# Shaping a minibinder against TcrX

The target is TcrX, a putative transcriptional regulatory protein from Calidithermus; the sequence here may cover just one domain. Its site combines a largely hydrophobic helix face, a neighboring proline-containing loop and an acidic patch.

Target sequence: MARVLIIEDGLMIQGYLRRVLRVAGFQVESVLSGEEGLKAVREYRPEVVILDYWLPGANGLTVLSQLKLERPGLPVILLTANDDPEVRREALALGADRFEVKPIDPQRLLDVVQGVLGTASG

Starting binder, 70 residues: SEEEVRRRYERRVAREARDFRAFLALLARFPDGRFRAIRREKAGDFVPVLVRLFDEYLEDLAEARRRGGQ

Predicted starting complex, target first:
């Protein structure tokens, strides 16, 4: 099963994302900060990352840029509380594979994750 | 300061409460049986999250008092 890494400091949404993905059969690890996320990418070797825009200490675009430098082919789904067209544009320019807005319903979450894994497998 | 610690705590609680309400609303409208167990479990998760945030607040407050009290 595909490995998903969640980089998210909100406790309720982190638990929600983990449970929805695990019910669908994904292997899931989660961390609370961008720094932990970068370490976890190296150690856990996820096949997709769900990344929050607002993280303690650094914004998610900085983490996204670093993830894409280290692993250009690793799909990154940016997940944010607010839909800001400027943030969306910048995230996509930095290589985010999807930009999604919280809250995200369970079926949408699965569709997005499966979608980026389908395109990455080619 | 103690006021900054309190405001941070209040913002964290507000975020978790908002997320909890949004998540329950989504699951209530999503009938897929695969997620039925998640709906039941997540309804019980909010109180433990609040307890964790309050414990962290008390620790932060004690630290702020030590710095401010000399």
């Amino acid at each position: 099963m595909a490995r998903v890494l969640i980089i998210e400091d909100g406790l309720m949404i982190q638990g929600y994302l983990r449970r929805v993905l695990r019910v669908a059969g994904f292997q899931v690890e989660s961390v609370l900060s961008g720094e932990e996320g970068l370490k976890a990418v190296r150690e856990y070797r996820p096949e997709v990352v769900i990344l929050d825009y607002w993280l303690p200490g650094a914004n998610g675009l900085t983490v996204l840029s670093q993830l894409k430098l280290e692993r250009p082919g690793l799909p990154v789904i940016l997940l944010t509380a607010n839909d800001d067209p400027e943030v969306r544009r910048e995230a996509l320019a930095l290589g985010a594979d999807r930009f999604e807005v919280k809250p995200i319903d369970p079926q949408r979450l699965l569709d997005v994750v499966q979608g980026v894994l389908g395109t990455a497998s080619g | 300061s103690e006021e900054e610690v309190r405001r941070r705590y209040e913002r964290r609680v507000a975020r978790e409460a908002r997320d909890f309400r949004a998540f329950l609303a989504l699951l209530a409208r999503f009938p897929d049986g695969r997620f039925r167990a998640i709906r039941r479990e997540k309804a019980g998760d909010f109180v433990p999250v609040l307890v964790r945030l309050f414990d962290e607040y008390l620790e932060d407050l004690a630290e702020a008092r030590r710095r401010g009290g000399q």

All structures and outcomes here are computed predictions, and none has been tested experimentally. Each variant is built on, and compared with, the best design so far, called the reference. Residues belong to the binder unless marked as the target's.

## The first helix and its neighbors

E16 hydrogen-bonds to the backbone of target L11 and M12 and rests against both. What does E16L do?

It is predicted to weaken binding greatly, and no reliable pose emerges. Leucine's side chain cannot accept those hydrogen bonds, which probably help anchor the helix.

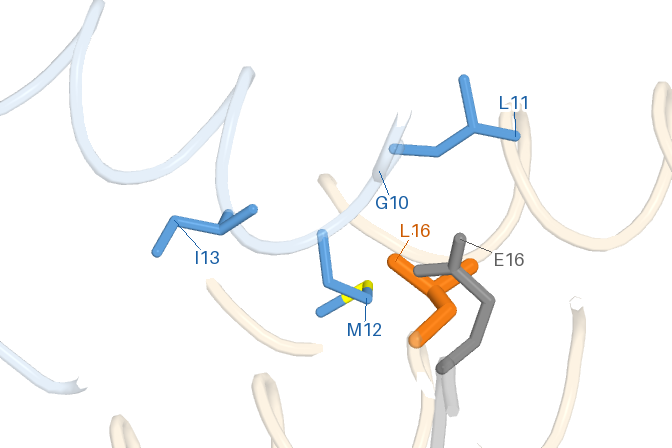
E16L overlaid on the reference pose near target G10, L11, M12 and I13, with the old side chain gray, the new one orange and target residues blue. Throughout, dashed lines are the polar contacts of just the one model drawn; some don't hold up in repeat predictions, and the text doesn't count them.

L26 lies against target P103, I104 and D105. How does L26W fare?

Predicted affinity decreases sharply. The binder's placement becomes uncertain, perhaps because tryptophan is too bulky for this loop.

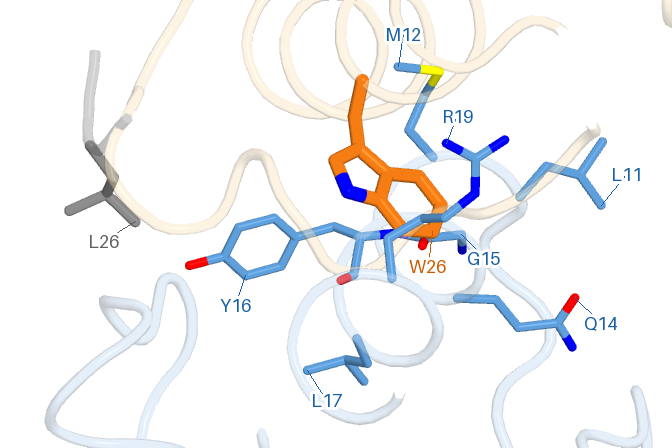
L26W overlaid on the reference pose, with target residues including M12, Y16 and R19.

What follows from F20L/D32S, where F20 touches target M12 and D32 has no lasting target contact?

The pair is predicted to be harmful. With no dependable pose to inspect, neither mutation can be singled out.

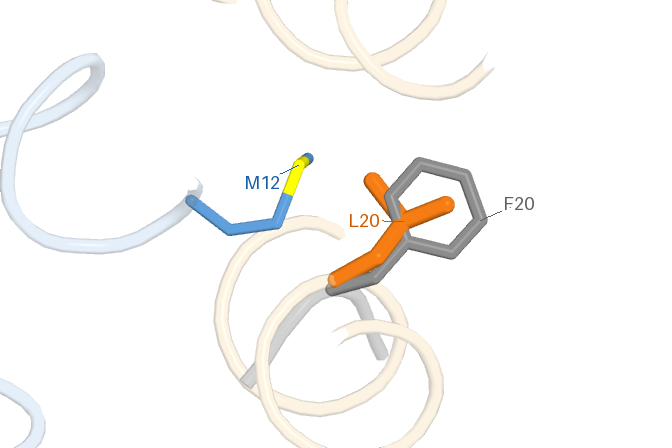
F20L beside target M12.

R15 forms a salt bridge with target D9, L27 meets target Y16, and L53 grazes target L11. What about R15K/L27R/L53W?

Binding is predicted to weaken greatly, with no settled pose. Putting a charge in place of hydrophobic L27 is a plausible cause, though all three mutations may contribute.

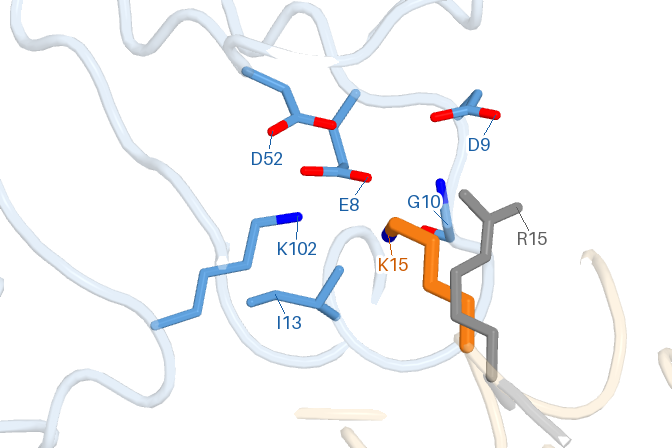
R15K overlaid on the reference pose near target E8, D9, D52 and K102.

R21 makes no consistent target contact, while F35 sits against target V20, V23 and P106. What is the effect of R21F/F35M?

Predicted affinity falls steeply, and the complex is poorly defined. Methionine may fill this hydrophobic patch less well than a ring, but R21F could also matter.

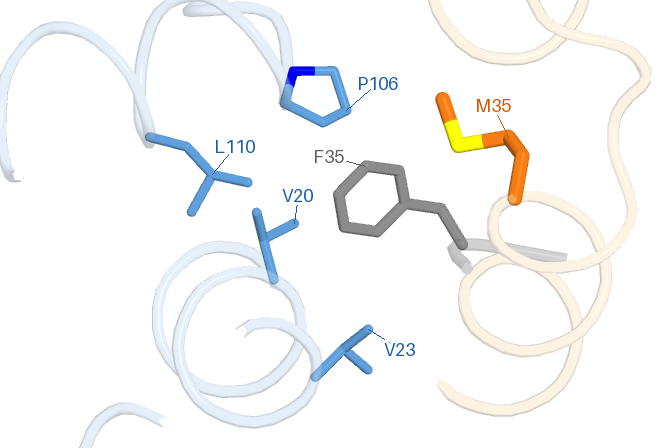
F35M overlaid on the reference pose among target V20, V23, P106 and L110.

F20 touches target M12, F23 touches target M12 and Y16, and A43 has no regular target partner. How does F20L/F23Y/A43I compare?

It is predicted to strengthen binding and becomes the reference. L20 keeps target M12, while Y23 meets target I13, Y16 and P103; F35 loses target V20 and V23. Bridging the target's helix and loop through Y23 may help, although no mutation is isolated.

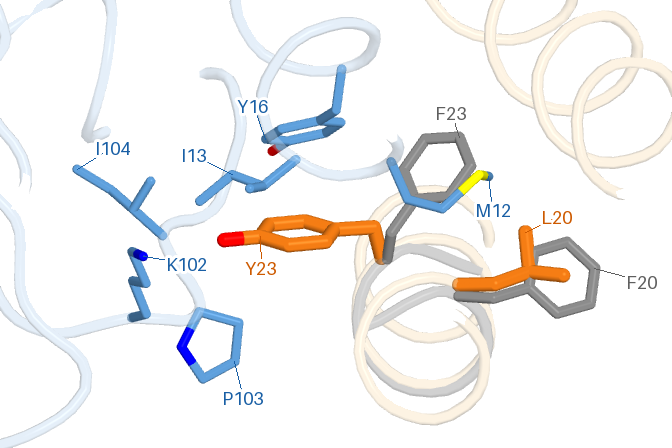
F23Y and F20L near target M12, I13, Y16 and P103.

## The charged rim and the packing beside it

E16 holds the backbone of target L11 and M12, Y23 spans target I13, Y16 and P103, and E41 pairs with target R19. What happens with E16R/Y23P/E41R?

This variant is predicted to be very harmful and has no trustworthy pose. Each mutation is suspect: R16 loses a hydrogen-bond acceptor, proline disrupts helices, and R41 would face a like charge.

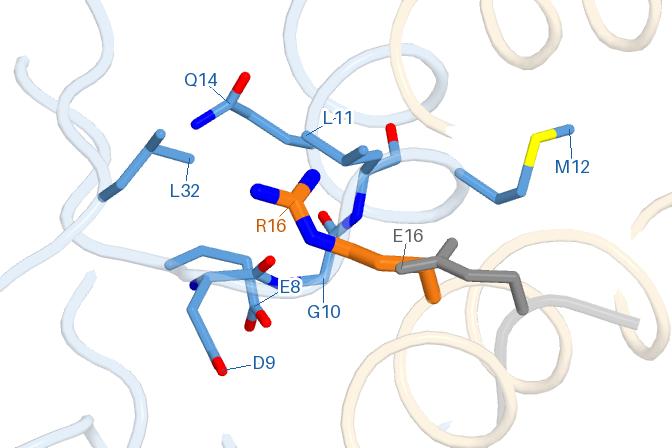
E16R overlaid on the reference pose near target D9, G10, L11 and M12.

R34, in the binder's loop, leans on target V23. Does R34A matter?

Predicted affinity decreases greatly. Alanine only brushes target V23, suggesting that this position needs a longer side chain to cover it.

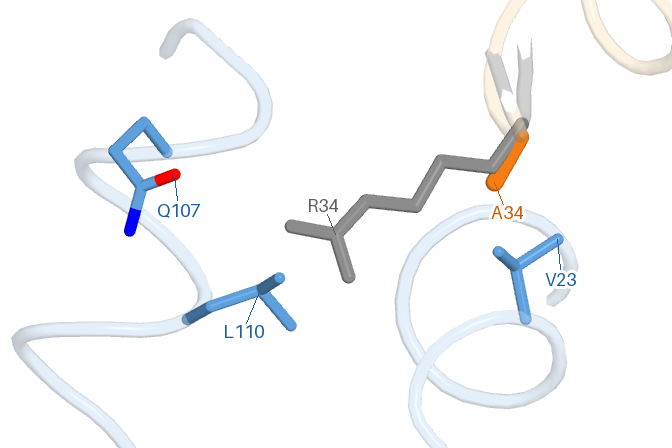
R34A with target V23, Q107 and L110.

R12 has no persistent target contact, and L27 rests on target Y16. Where does R12K/L27A lead?

It is predicted to weaken binding severely, leaving the pose unresolved. Lost packing at position 27 seems a likelier cause than the conservative R12K.

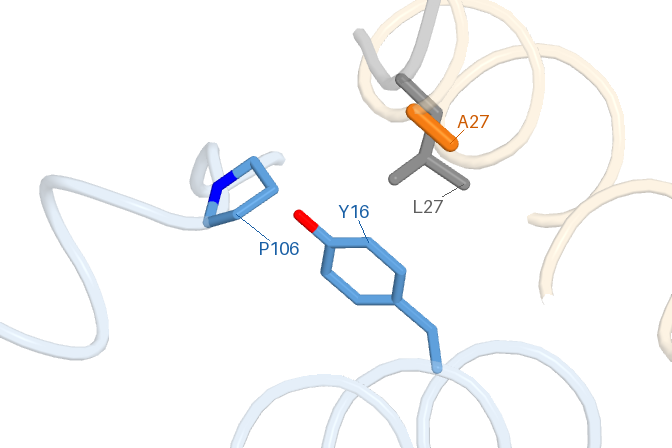
L27A near target Y16 and P106.

And L27A alone, shortening that same neighbor of target Y16?

It too is predicted to be very harmful, again without a reliable pose. L27A therefore suffices for a large loss, probably because alanine leaves a gap beside the tyrosine ring.

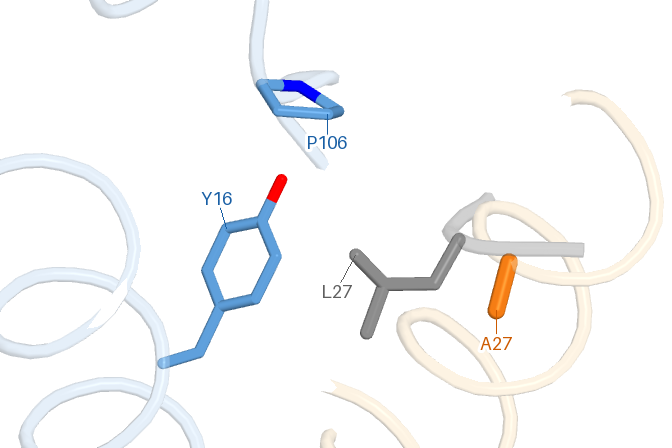
L27A overlaid on the reference pose beside target Y16 and P106.

D19 skims target M12 and I13, and L20 contacts target M12. What comes of D19N/L20F?

Predicted affinity decreases. Both new residues make the same contacts as the old ones, so the contacts do not explain the loss.

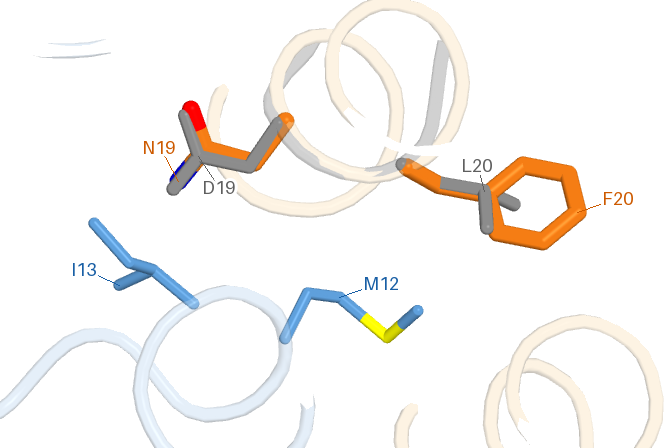
D19N and L20F beside target M12 and I13.

R15 now forms salt bridges with target E8, D9 and D52, close to the positive target K102, while D45 pairs with target R19. What does R15K/D45F change?

Binding is predicted to weaken. K15 merely grazes target G10, and F45 lies on target M12 and G15. Elsewhere, F35 regains target V23, but L26 loses target I104 and K42 loses target M12. The new packing apparently fails to repay the lost salt bridges.

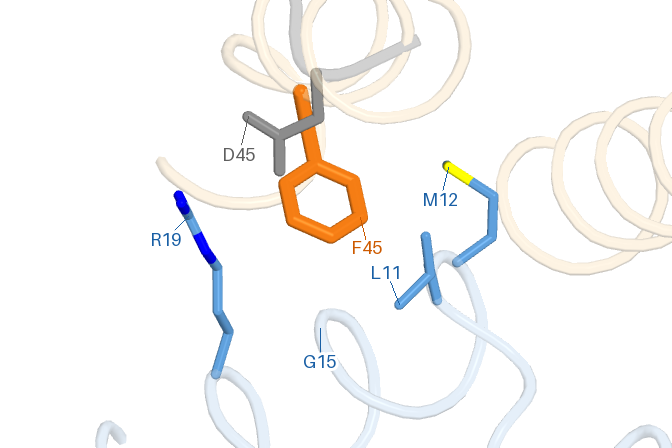
D45F near target L11, M12, G15 and R19.

L20 touches target M12, F35 touches target P106 and L110, and D45 bridges to target R19. How does L20A/F35N/D45V turn out?

A large decrease in affinity is predicted, with no clear placement. Removing hydrophobic bulk and a charge pair together probably costs too much, though their shares are unknown.

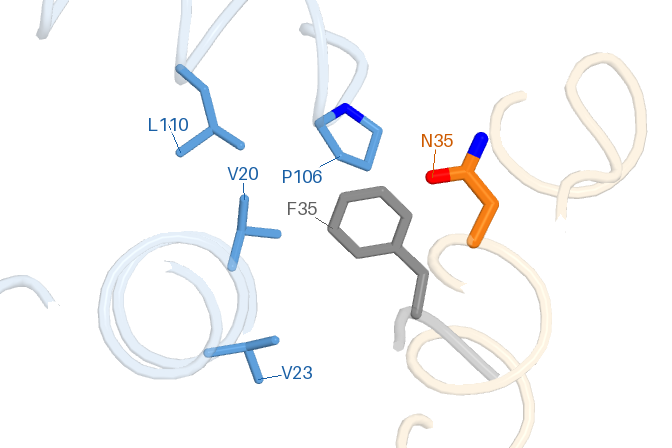
F35N with target V20, V23, P106 and L110.

## Along the target's helix face

Y23 contacts target I13, Y16 and P103, and R34 contacts target V23. What results from Y23L/R34E?

The pair is predicted to be helpful and is carried into the reference. L23 fits against target M12, I13 and Y16, and E34 still covers target V23. D19 gains target I13 and L27 gains target P106, while L26 loses target I104, I38 loses target V23, and K42 loses its hydrogen bond to the target M12 backbone. Neither mutation earns sole credit, but comparison with R34A suggests that reach matters more than positive charge at position 34.

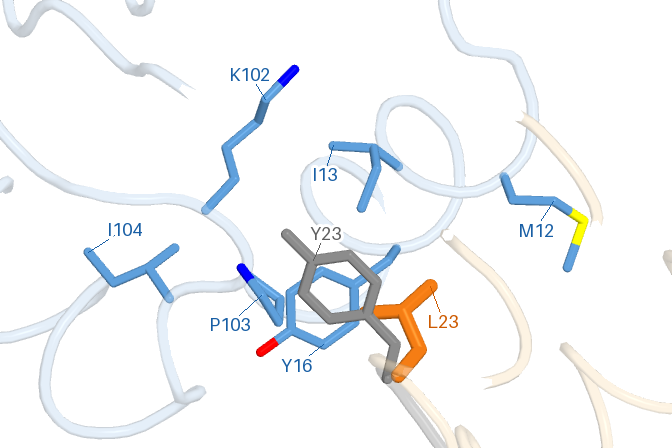
Y23L near target M12, I13, Y16 and P103.

L27 meets target Y16 and P106, E34 meets target V23, and E41 pairs with target R19. What about L27V/E34H/E41R?

Predicted affinity drops sharply, and the pose is uncertain. Valine's shorter reach and repulsion between R41 and target R19 are plausible causes; histidine's role cannot be separated.

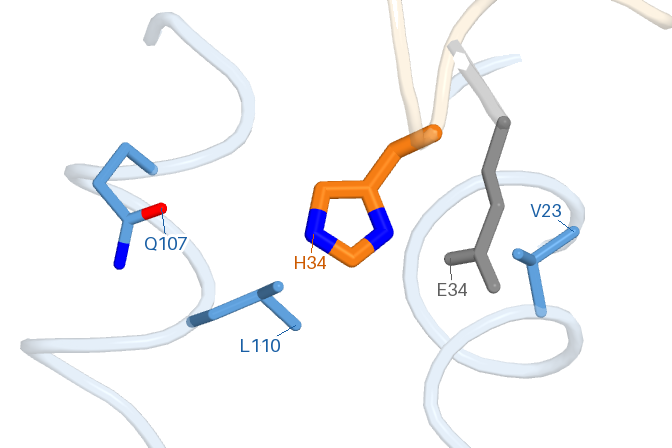
E34H with target V23, Q107 and L110.

L23 touches target M12, I13 and Y16, L26 touches target P103 and D105, and F46 touches target M12. How does L23M/L26F/F46L fare?

It is predicted to weaken binding greatly. M23 keeps the same partners and F26 adds target I104 and P106, but L46 scarcely reaches target M12. R15 also loses its bridges to target E8 and D52, and L27 loses target P106. The larger F26 may shift the binder, gaining local contact at the expense of other sites, though it is not tested alone.

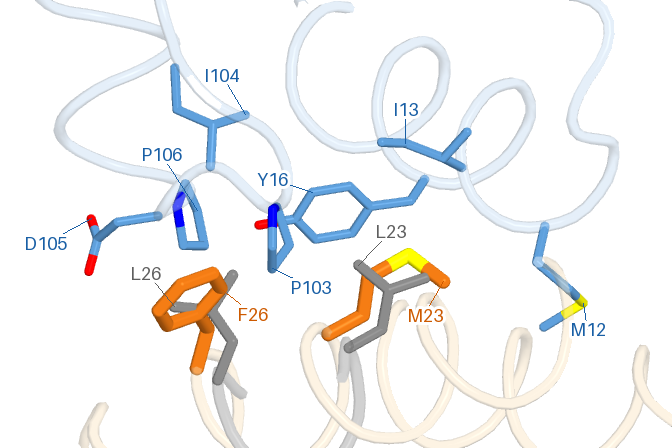
L26F and L23M near target M12, I13, Y16 and P103 through P106.

K42 lies against target M12 and Y16. What does K42L do?

Predicted affinity increases greatly, making this variant the reference. L42 keeps both partners, F35 gains target V23 and L110, and D45 gains a salt bridge with target R19, while E16 loses contact with target G10. Leucine probably supplies the packing without partly burying a positive charge near target R19.

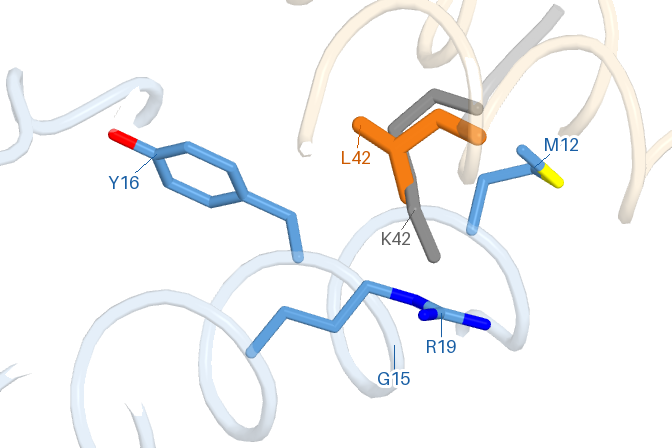
K42L among target M12, G15, Y16 and R19.

## The whole interface

The best design carries F20L/F23L/R34E/K42L/A43I. It has a confidently modelled interface and is predicted to bind far more strongly than the start.

Final binder: SEEEVRRRYERRVAREARDLRALLALLARFPDGEFRAIRRELIGDFVPVLVRLFDEYLEDLAEARRRGGQ

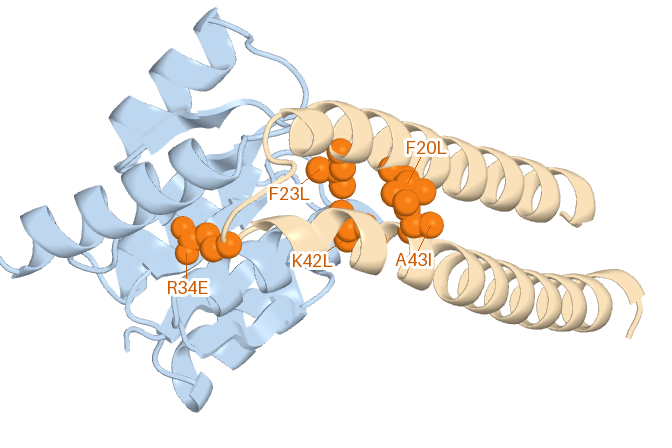
The final complex, with the target pale blue, the binder pale orange and side chains that differ from the start as orange spheres.

The predictions favor a hydrophobic center around target M12, I13 and Y16, supplied by leucines at 20, 23, 27 and 42 together with F46. The evidence is clearest for L27 and L42, positions that are each changed alone. Beside this center, they favor a moderately sized L26 against the target loop, an aromatic F35, and a side chain at 34 long enough to cover target V23.

Around the rim, they favor E16 for the backbone of target L11 and M12, R15 for the acidic patch, and E41 and D45 for target R19, although only E16 is tested alone. They argue against alanine at 27 or 34, large rings at 26, loss of the acceptor at 16, and positive charges in the hydrophobic center or facing target R19.